The target is an FHA domain-containing protein from Bifidobacterium, possibly just one domain of it: MPSTLVLGRKPAPQRLQDMVLTVPDHTGTVSRSHARIEITEDGLWITDLGSTNGTRVIDAEGKENVLRPGRRFEVLGKSRIFLGDVECSIIMSIHGRARL

The starting binder is a nanobody (VHH) of 119 residues: QVQLVESGGGLVQAGGSLRLSCTASGRNLNLYAFAWFRQAPGKEREFLATVVWAVGFAYYMDSVKGRFTISRDKGKNTVYLQMDSLKPEDTAVYYCTAQPLSNPSLEYWGQGTQVTVSS

The site is a largely hydrophobic surface formed by the target's strands, including L5, L7, M19 to L21, I37, I39, L44 and V86 to I91. Loop residues Q17, D18, V23, P24 and H26 border it. Numbering is sequential along each chain, with no antibody scheme applied. All structures and effects described here are computed predictions, plausible but untested by experiment.

At the start, the binder's CDR2 lies along the target strand that carries S89, with V55, F57 and Y59 against nonpolar side chains. From CDR3, L101 and S102 meet target M19, while framework K65 forms a salt bridge with target E87. Each variant is compared with the parent sequence, meaning the best design so far.

A58T, in CDR2, leaves predicted affinity about the same. Alanine and threonine both make a backbone-to-backbone hydrogen bond with target S89, an interaction that needs no particular side chain. Binder F47 and P104 pick up contacts with target P24 and V20, respectively, without a clear benefit. The parent sequence is kept.

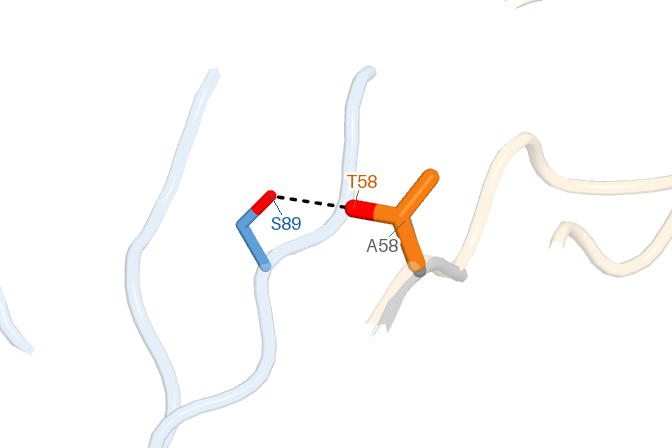
A58T beside target S89, with the old side chain in gray, the new one in orange and the target in blue. Dashes in these pictures mark polar contacts in a single prediction; only those that persist from model to model count as bonds in the text.

A33T+Y59W is predicted to weaken binding. In the parent, A33 of CDR1 only grazes target L21, whereas Y59 of CDR2 rests on target V23, P24 and V86 and hydrogen-bonds to the P24 backbone. The variant has no reliable placement on the target. Both side chains grow, so crowding is possible, but this pair cannot tell us which mutation is responsible.

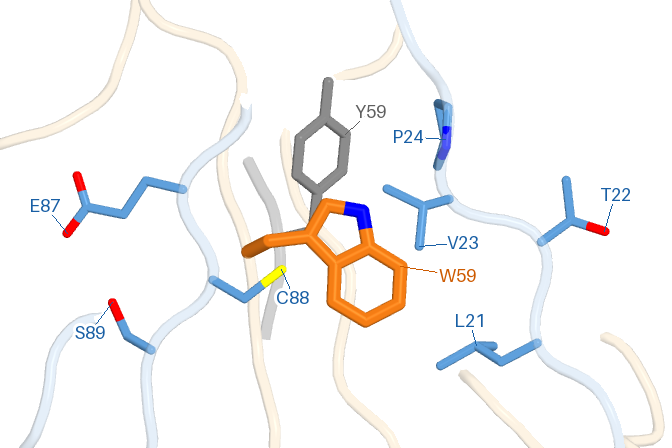
Y59W near target L21 to P24 and E87 to S89.

F57N comes out behind in the prediction. The phenylalanine sits among target L7, L21, I37 and C88, a hydrophobic cluster well suited to an aromatic ring. With asparagine, the model cannot settle on a binding pose. A small amide probably fills this space poorly and finds few partners for its polar atoms.

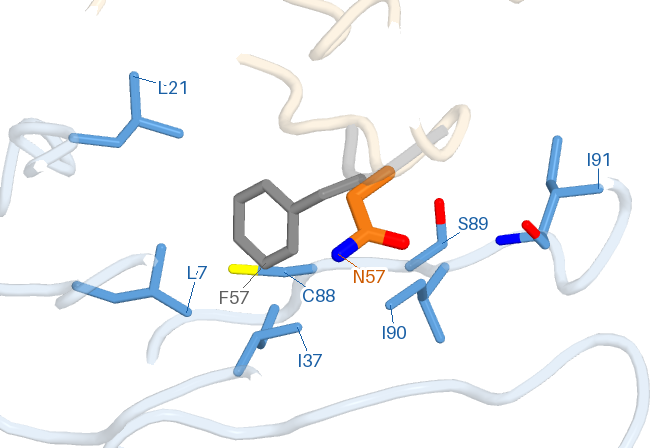
F57N laid onto the parent's pose, among target L7, L21, I37 and C88.

L101A, in CDR3, is expected to be a weaker binder. Leucine lies against target L5 and M19, and cutting it back to a methyl group leaves the complex without a trustworthy pose. The likely loss is the nonpolar reach needed to touch both residues.

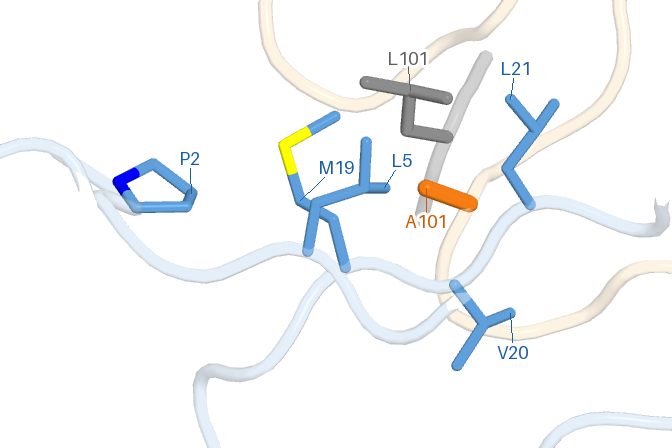
L101A near target L5, M19, V20 and L21.

With Y59W alone, predicted affinity is lower. Tyrosine's contacts with target V23, P24 and V86 give way to an uncertain arrangement. Tryptophan is also aromatic, but it is broader and lacks the hydroxyl, so either shape or hydrogen bonding could be the problem. This mutation is enough to account for the earlier result with A33T+Y59W, leaving the effect of A33T unknown.

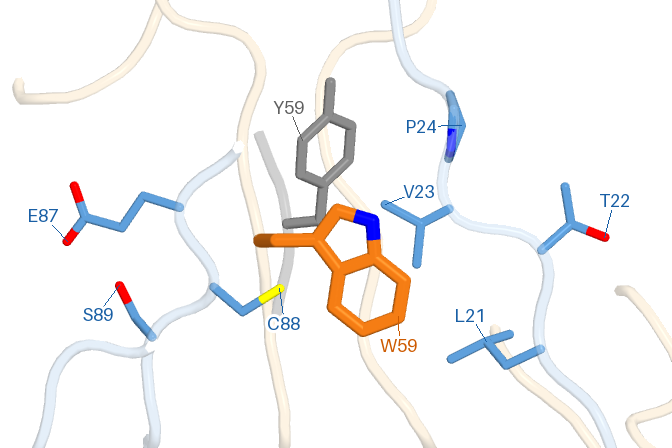
Y59W on its own, near target V23, P24, E87 and C88.

N28F+L101F is inferior by the score. N28, in CDR1, has no lasting contact with the target, while L101 touches target L5 and M19. No convincing pose emerges for the variant. A rigid ring may fit badly where leucine sits, although a contribution from N28F cannot be excluded.

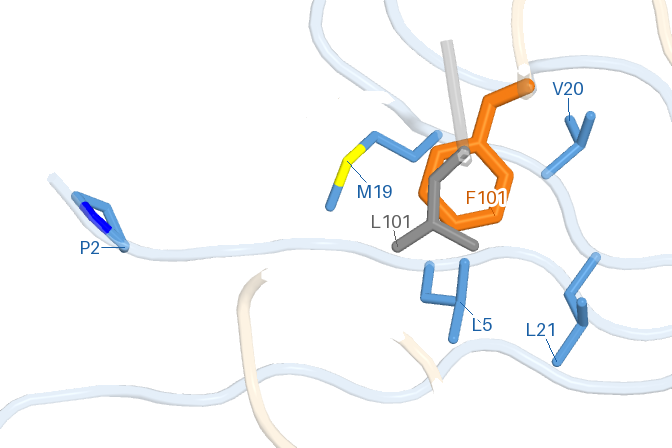
L101F beside target L5 and M19 to L21.

S102P makes little difference to predicted binding. This CDR3 position touches target M19 with either serine or proline. The loop apparently tolerates proline's restricted backbone, but the ring finds no new partner, and the parent sequence keeps serine.

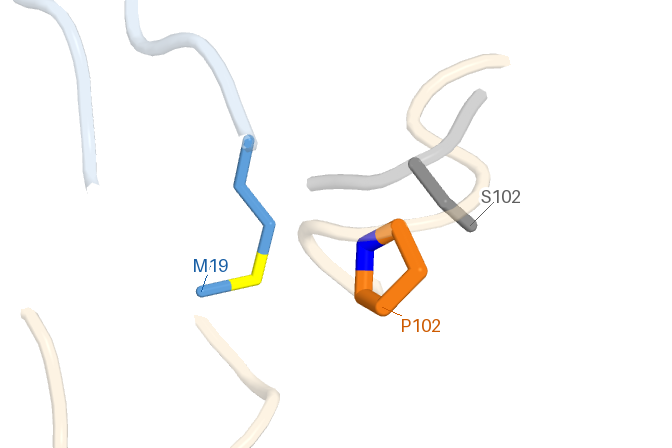
S102P next to target M19.

For Y59E+L101Y, the prediction is weaker binding. The parent uses Y59 to cover target V23, P24 and V86, and L101 to cover target L5 and M19. The variant cannot be positioned with confidence. Glutamate brings a charge to a mostly nonpolar patch, and tyrosine puts a bulky ring in leucine's place. Either could be costly, and their effects are not separated here.

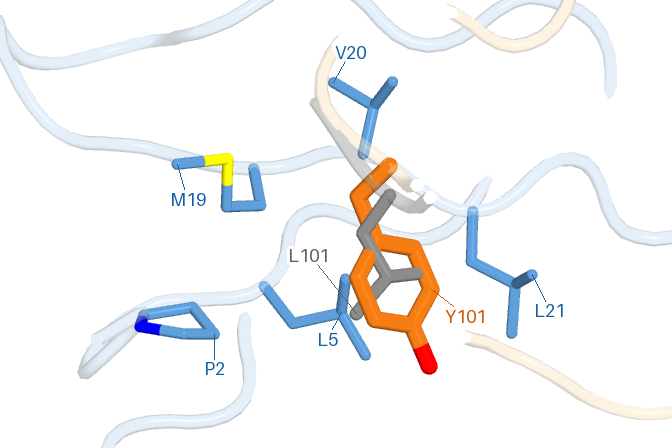
L101Y superimposed on the parent's pose, near target L5 and M19 to L21.

L101I also comes out behind in the prediction. Leucine's fit against target L5 and M19 is replaced by a poorly defined complex. Isoleucine has the same size and similar hydrophobicity, but branches closer to the backbone. Together with the alanine result, this suggests that the position depends on leucine's particular shape.

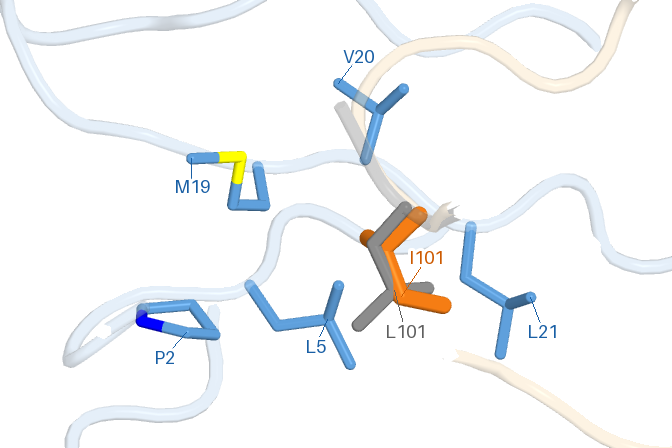
L101I overlaid on the parent's pose, near target L5 and M19 to L21.

G56D+A58T is predicted to strengthen binding greatly. Glycine 56, in CDR2, only brushes target S89, I90 and I91. Aspartate sits against I91 and forms a backbone-to-backbone hydrogen bond with it, while T58 keeps the bond to S89. Binder V52 loses its contact with target L5, and the F47 and P104 contacts seen with A58T alone return.

Because A58T alone changed little, G56D is the likely source of the gain, though it may need T58 beside it. Replacing flexible glycine may steady CDR2 and extend its pairing with the target strand. The new hydrogen bond uses the backbone, so it is no evidence that a negative charge is required. This double mutant becomes the parent sequence.

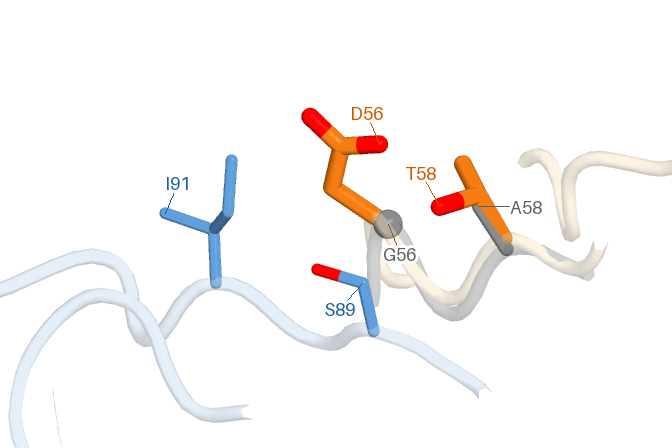
G56D+A58T alongside target S89 and I91.

F57N, made in this new parent, is expected to be a much weaker binder. The ring now contacts target I90 as well as L7, L21, I37 and C88, and asparagine again leaves the pose unresolved. The added backbone pairing next door does not appear to compensate for emptying this hydrophobic cluster.

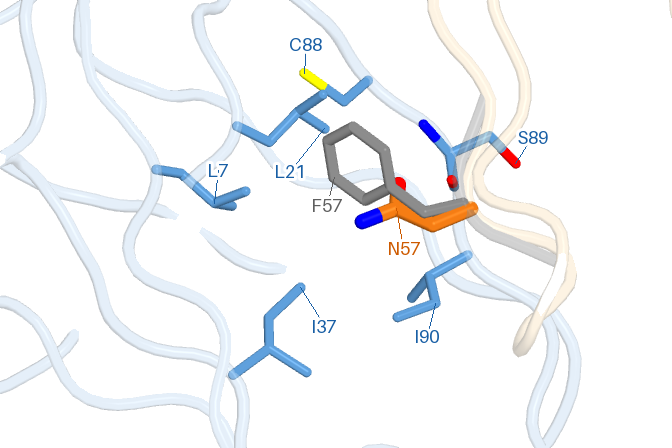
F57N placed on the parent's pose, among target L7, L21, I37, C88 and I90.

A54L, in CDR2, is about level with the parent by the score. Alanine here touches target P2, whereas leucine touches target L100. These residues lie near the two ends of the target chain, and exchanging one peripheral contact for another seems to gain nothing. The mutation is not carried forward.

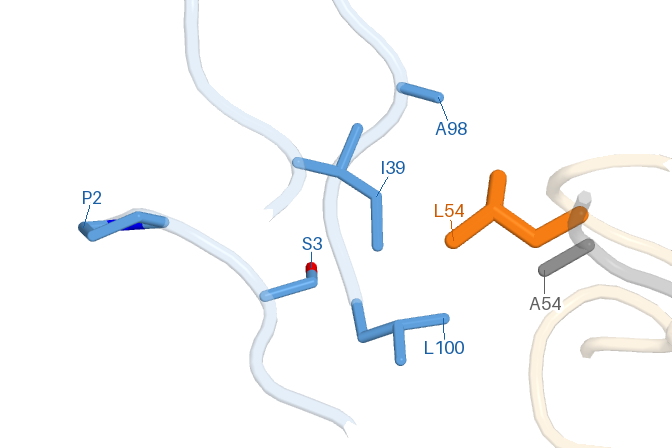
A54L near target P2, I39, A98 and L100.

L101A+E107T lowers predicted affinity. In this parent, L101 contacts target L5, M19 and L21 and makes a backbone-to-backbone hydrogen bond with V20. Alanine retains only the M19 contact, although binder T50 now touches target L21. Position 107, also in CDR3, makes no steady contact as glutamate or threonine. The lost contacts and the earlier single mutant point toward L101A, but E107T is not tested separately.

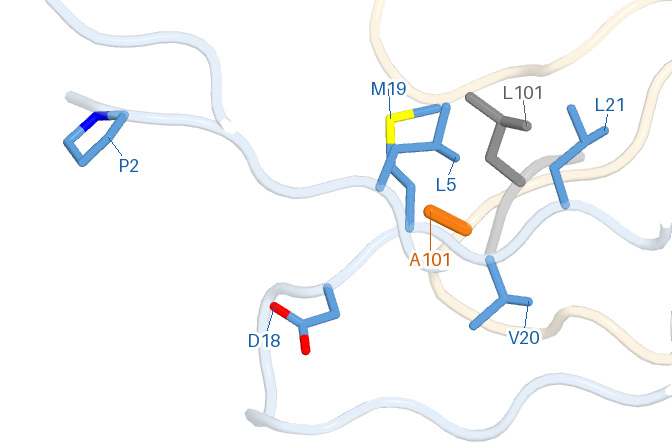
L101A near target L5 and D18 to L21.

P100D, in the binder's CDR3, is superior by the score. Neither proline nor aspartate has a stable contact with the target, so direct interactions at this position do not explain the gain. Elsewhere, binder V52 regains its contact with target L5. Removing proline might let the loop around L101 settle differently, but that is conjecture. P100D joins the parent sequence.

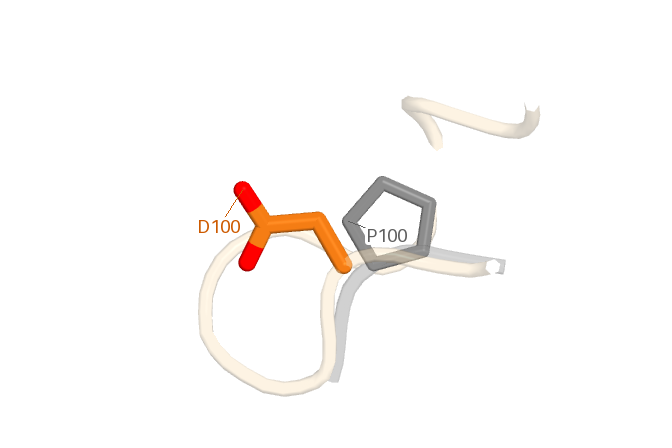
P100D in the binder, with no target residue close enough to be drawn.

T58S has no clear effect on predicted binding. The backbone hydrogen bond to target S89 persists. Binder F57 gains a contact with target I81, while binder L101 loses one with target L5. Alanine, threonine and serine have now all supported the same bond, suggesting that the backbone does the work here. The parent retains T58.

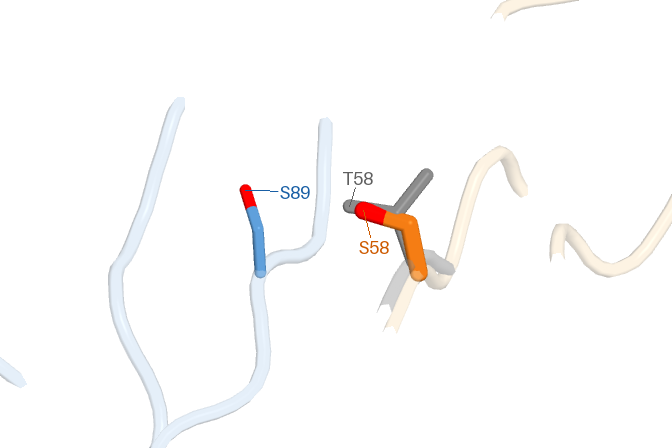
T58S beside target S89.

Y59R is predicted to weaken binding sharply. In the current parent, tyrosine lies against target P24, V86 and C88 and hydrogen-bonds to H26. Arginine yields no dependable pose. It can donate hydrogen bonds, but its flexible, charged side chain is probably a poor substitute for a ring on this nonpolar patch.

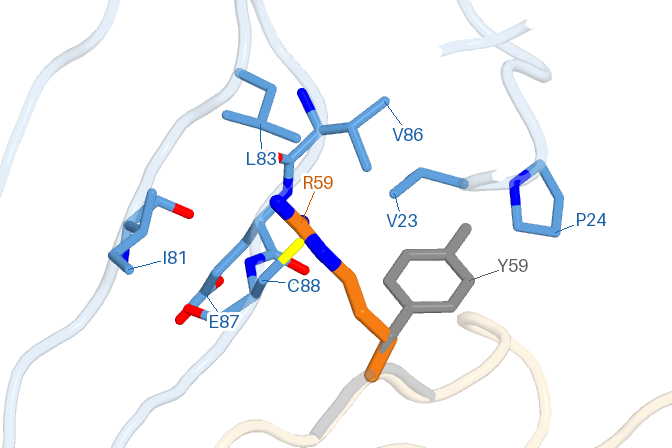
Y59R laid onto the parent's pose, near target P24, I81, L83, V86 and C88.

Y59A comes out far behind in the prediction. Alanine still touches target C88, but loses P24, V86 and the hydrogen bond to H26. Binder V55 also loses target I90, and a new contact between binder D62 and target H26 does not make up the difference. With smaller, larger and charged replacements all faring poorly, tyrosine seems to offer a specific combination of ring size and hydrogen bonding.

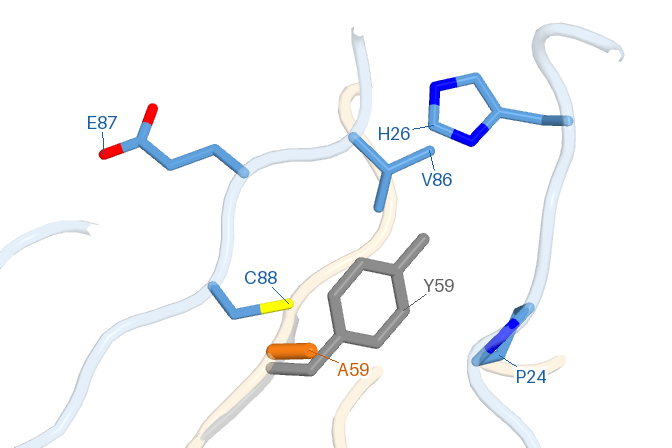
Y59A near target P24, H26 and V86 to C88.

S102L is expected to be a stronger binder. Serine in this parent makes only glancing contact with target M19, whereas leucine lies against both M19 and Q17. Its longer nonpolar side chain plausibly covers surface that serine and the compact proline cannot reach. The mutation is carried forward.

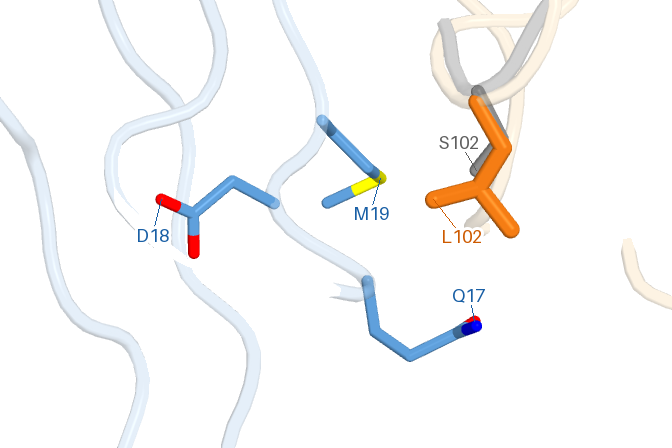
S102L beside target Q17, D18 and M19.

The best design overall is therefore G56D+A58T+P100D+S102L. It has a confidently modelled interface and is predicted to bind far more strongly than the starting nanobody.

Its sequence is: QVQLVESGGGLVQAGGSLRLSCTASGRNLNLYAFAWFRQAPGKEREFLATVVWAVDFTYYMDSVKGRFTISRDKGKNTVYLQMDSLKPEDTAVYYCTAQDLLNPSLEYWGQGTQVTVSS

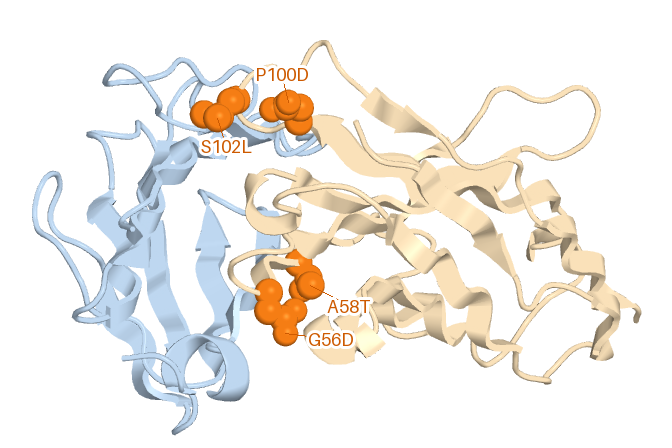
The final complex, with the target in pale blue, the binder in pale orange and the side chains that differ from the start as orange spheres.

For this target, the predictions favor a CDR2 that pairs with a target strand while placing hydrophobic side chains beside it. Binder positions 56 and 58 supply backbone hydrogen bonds to target I91 and S89. Aspartate is preferred to glycine at 56, at least alongside T58, and 58 accepts several small residues. Binder F57 provides a large nonpolar ring for target L7, L21, I37, C88 and I90. Position 59 favors tyrosine, which in the final model covers target V23, P24, V86 and C88 and hydrogen-bonds to the P24 backbone. Binder V55 and the K65 salt bridge to target E87 also feature in the interface, although neither is tested by mutation.

In CDR3, the predictions favor leucine at 101 against target L5, M19 and L21, and another leucine at 102 reaching target Q17 and M19. Aspartate is preferred to proline at binder position 100, for reasons that remain unclear. They argue against a small polar residue at 57, against replacing the tyrosine at 59, and against shortening or reshaping the leucine at 101. At 59 and 101, even a chemically similar substitute lowers predicted affinity, so shape deserves as much attention as hydrophobicity.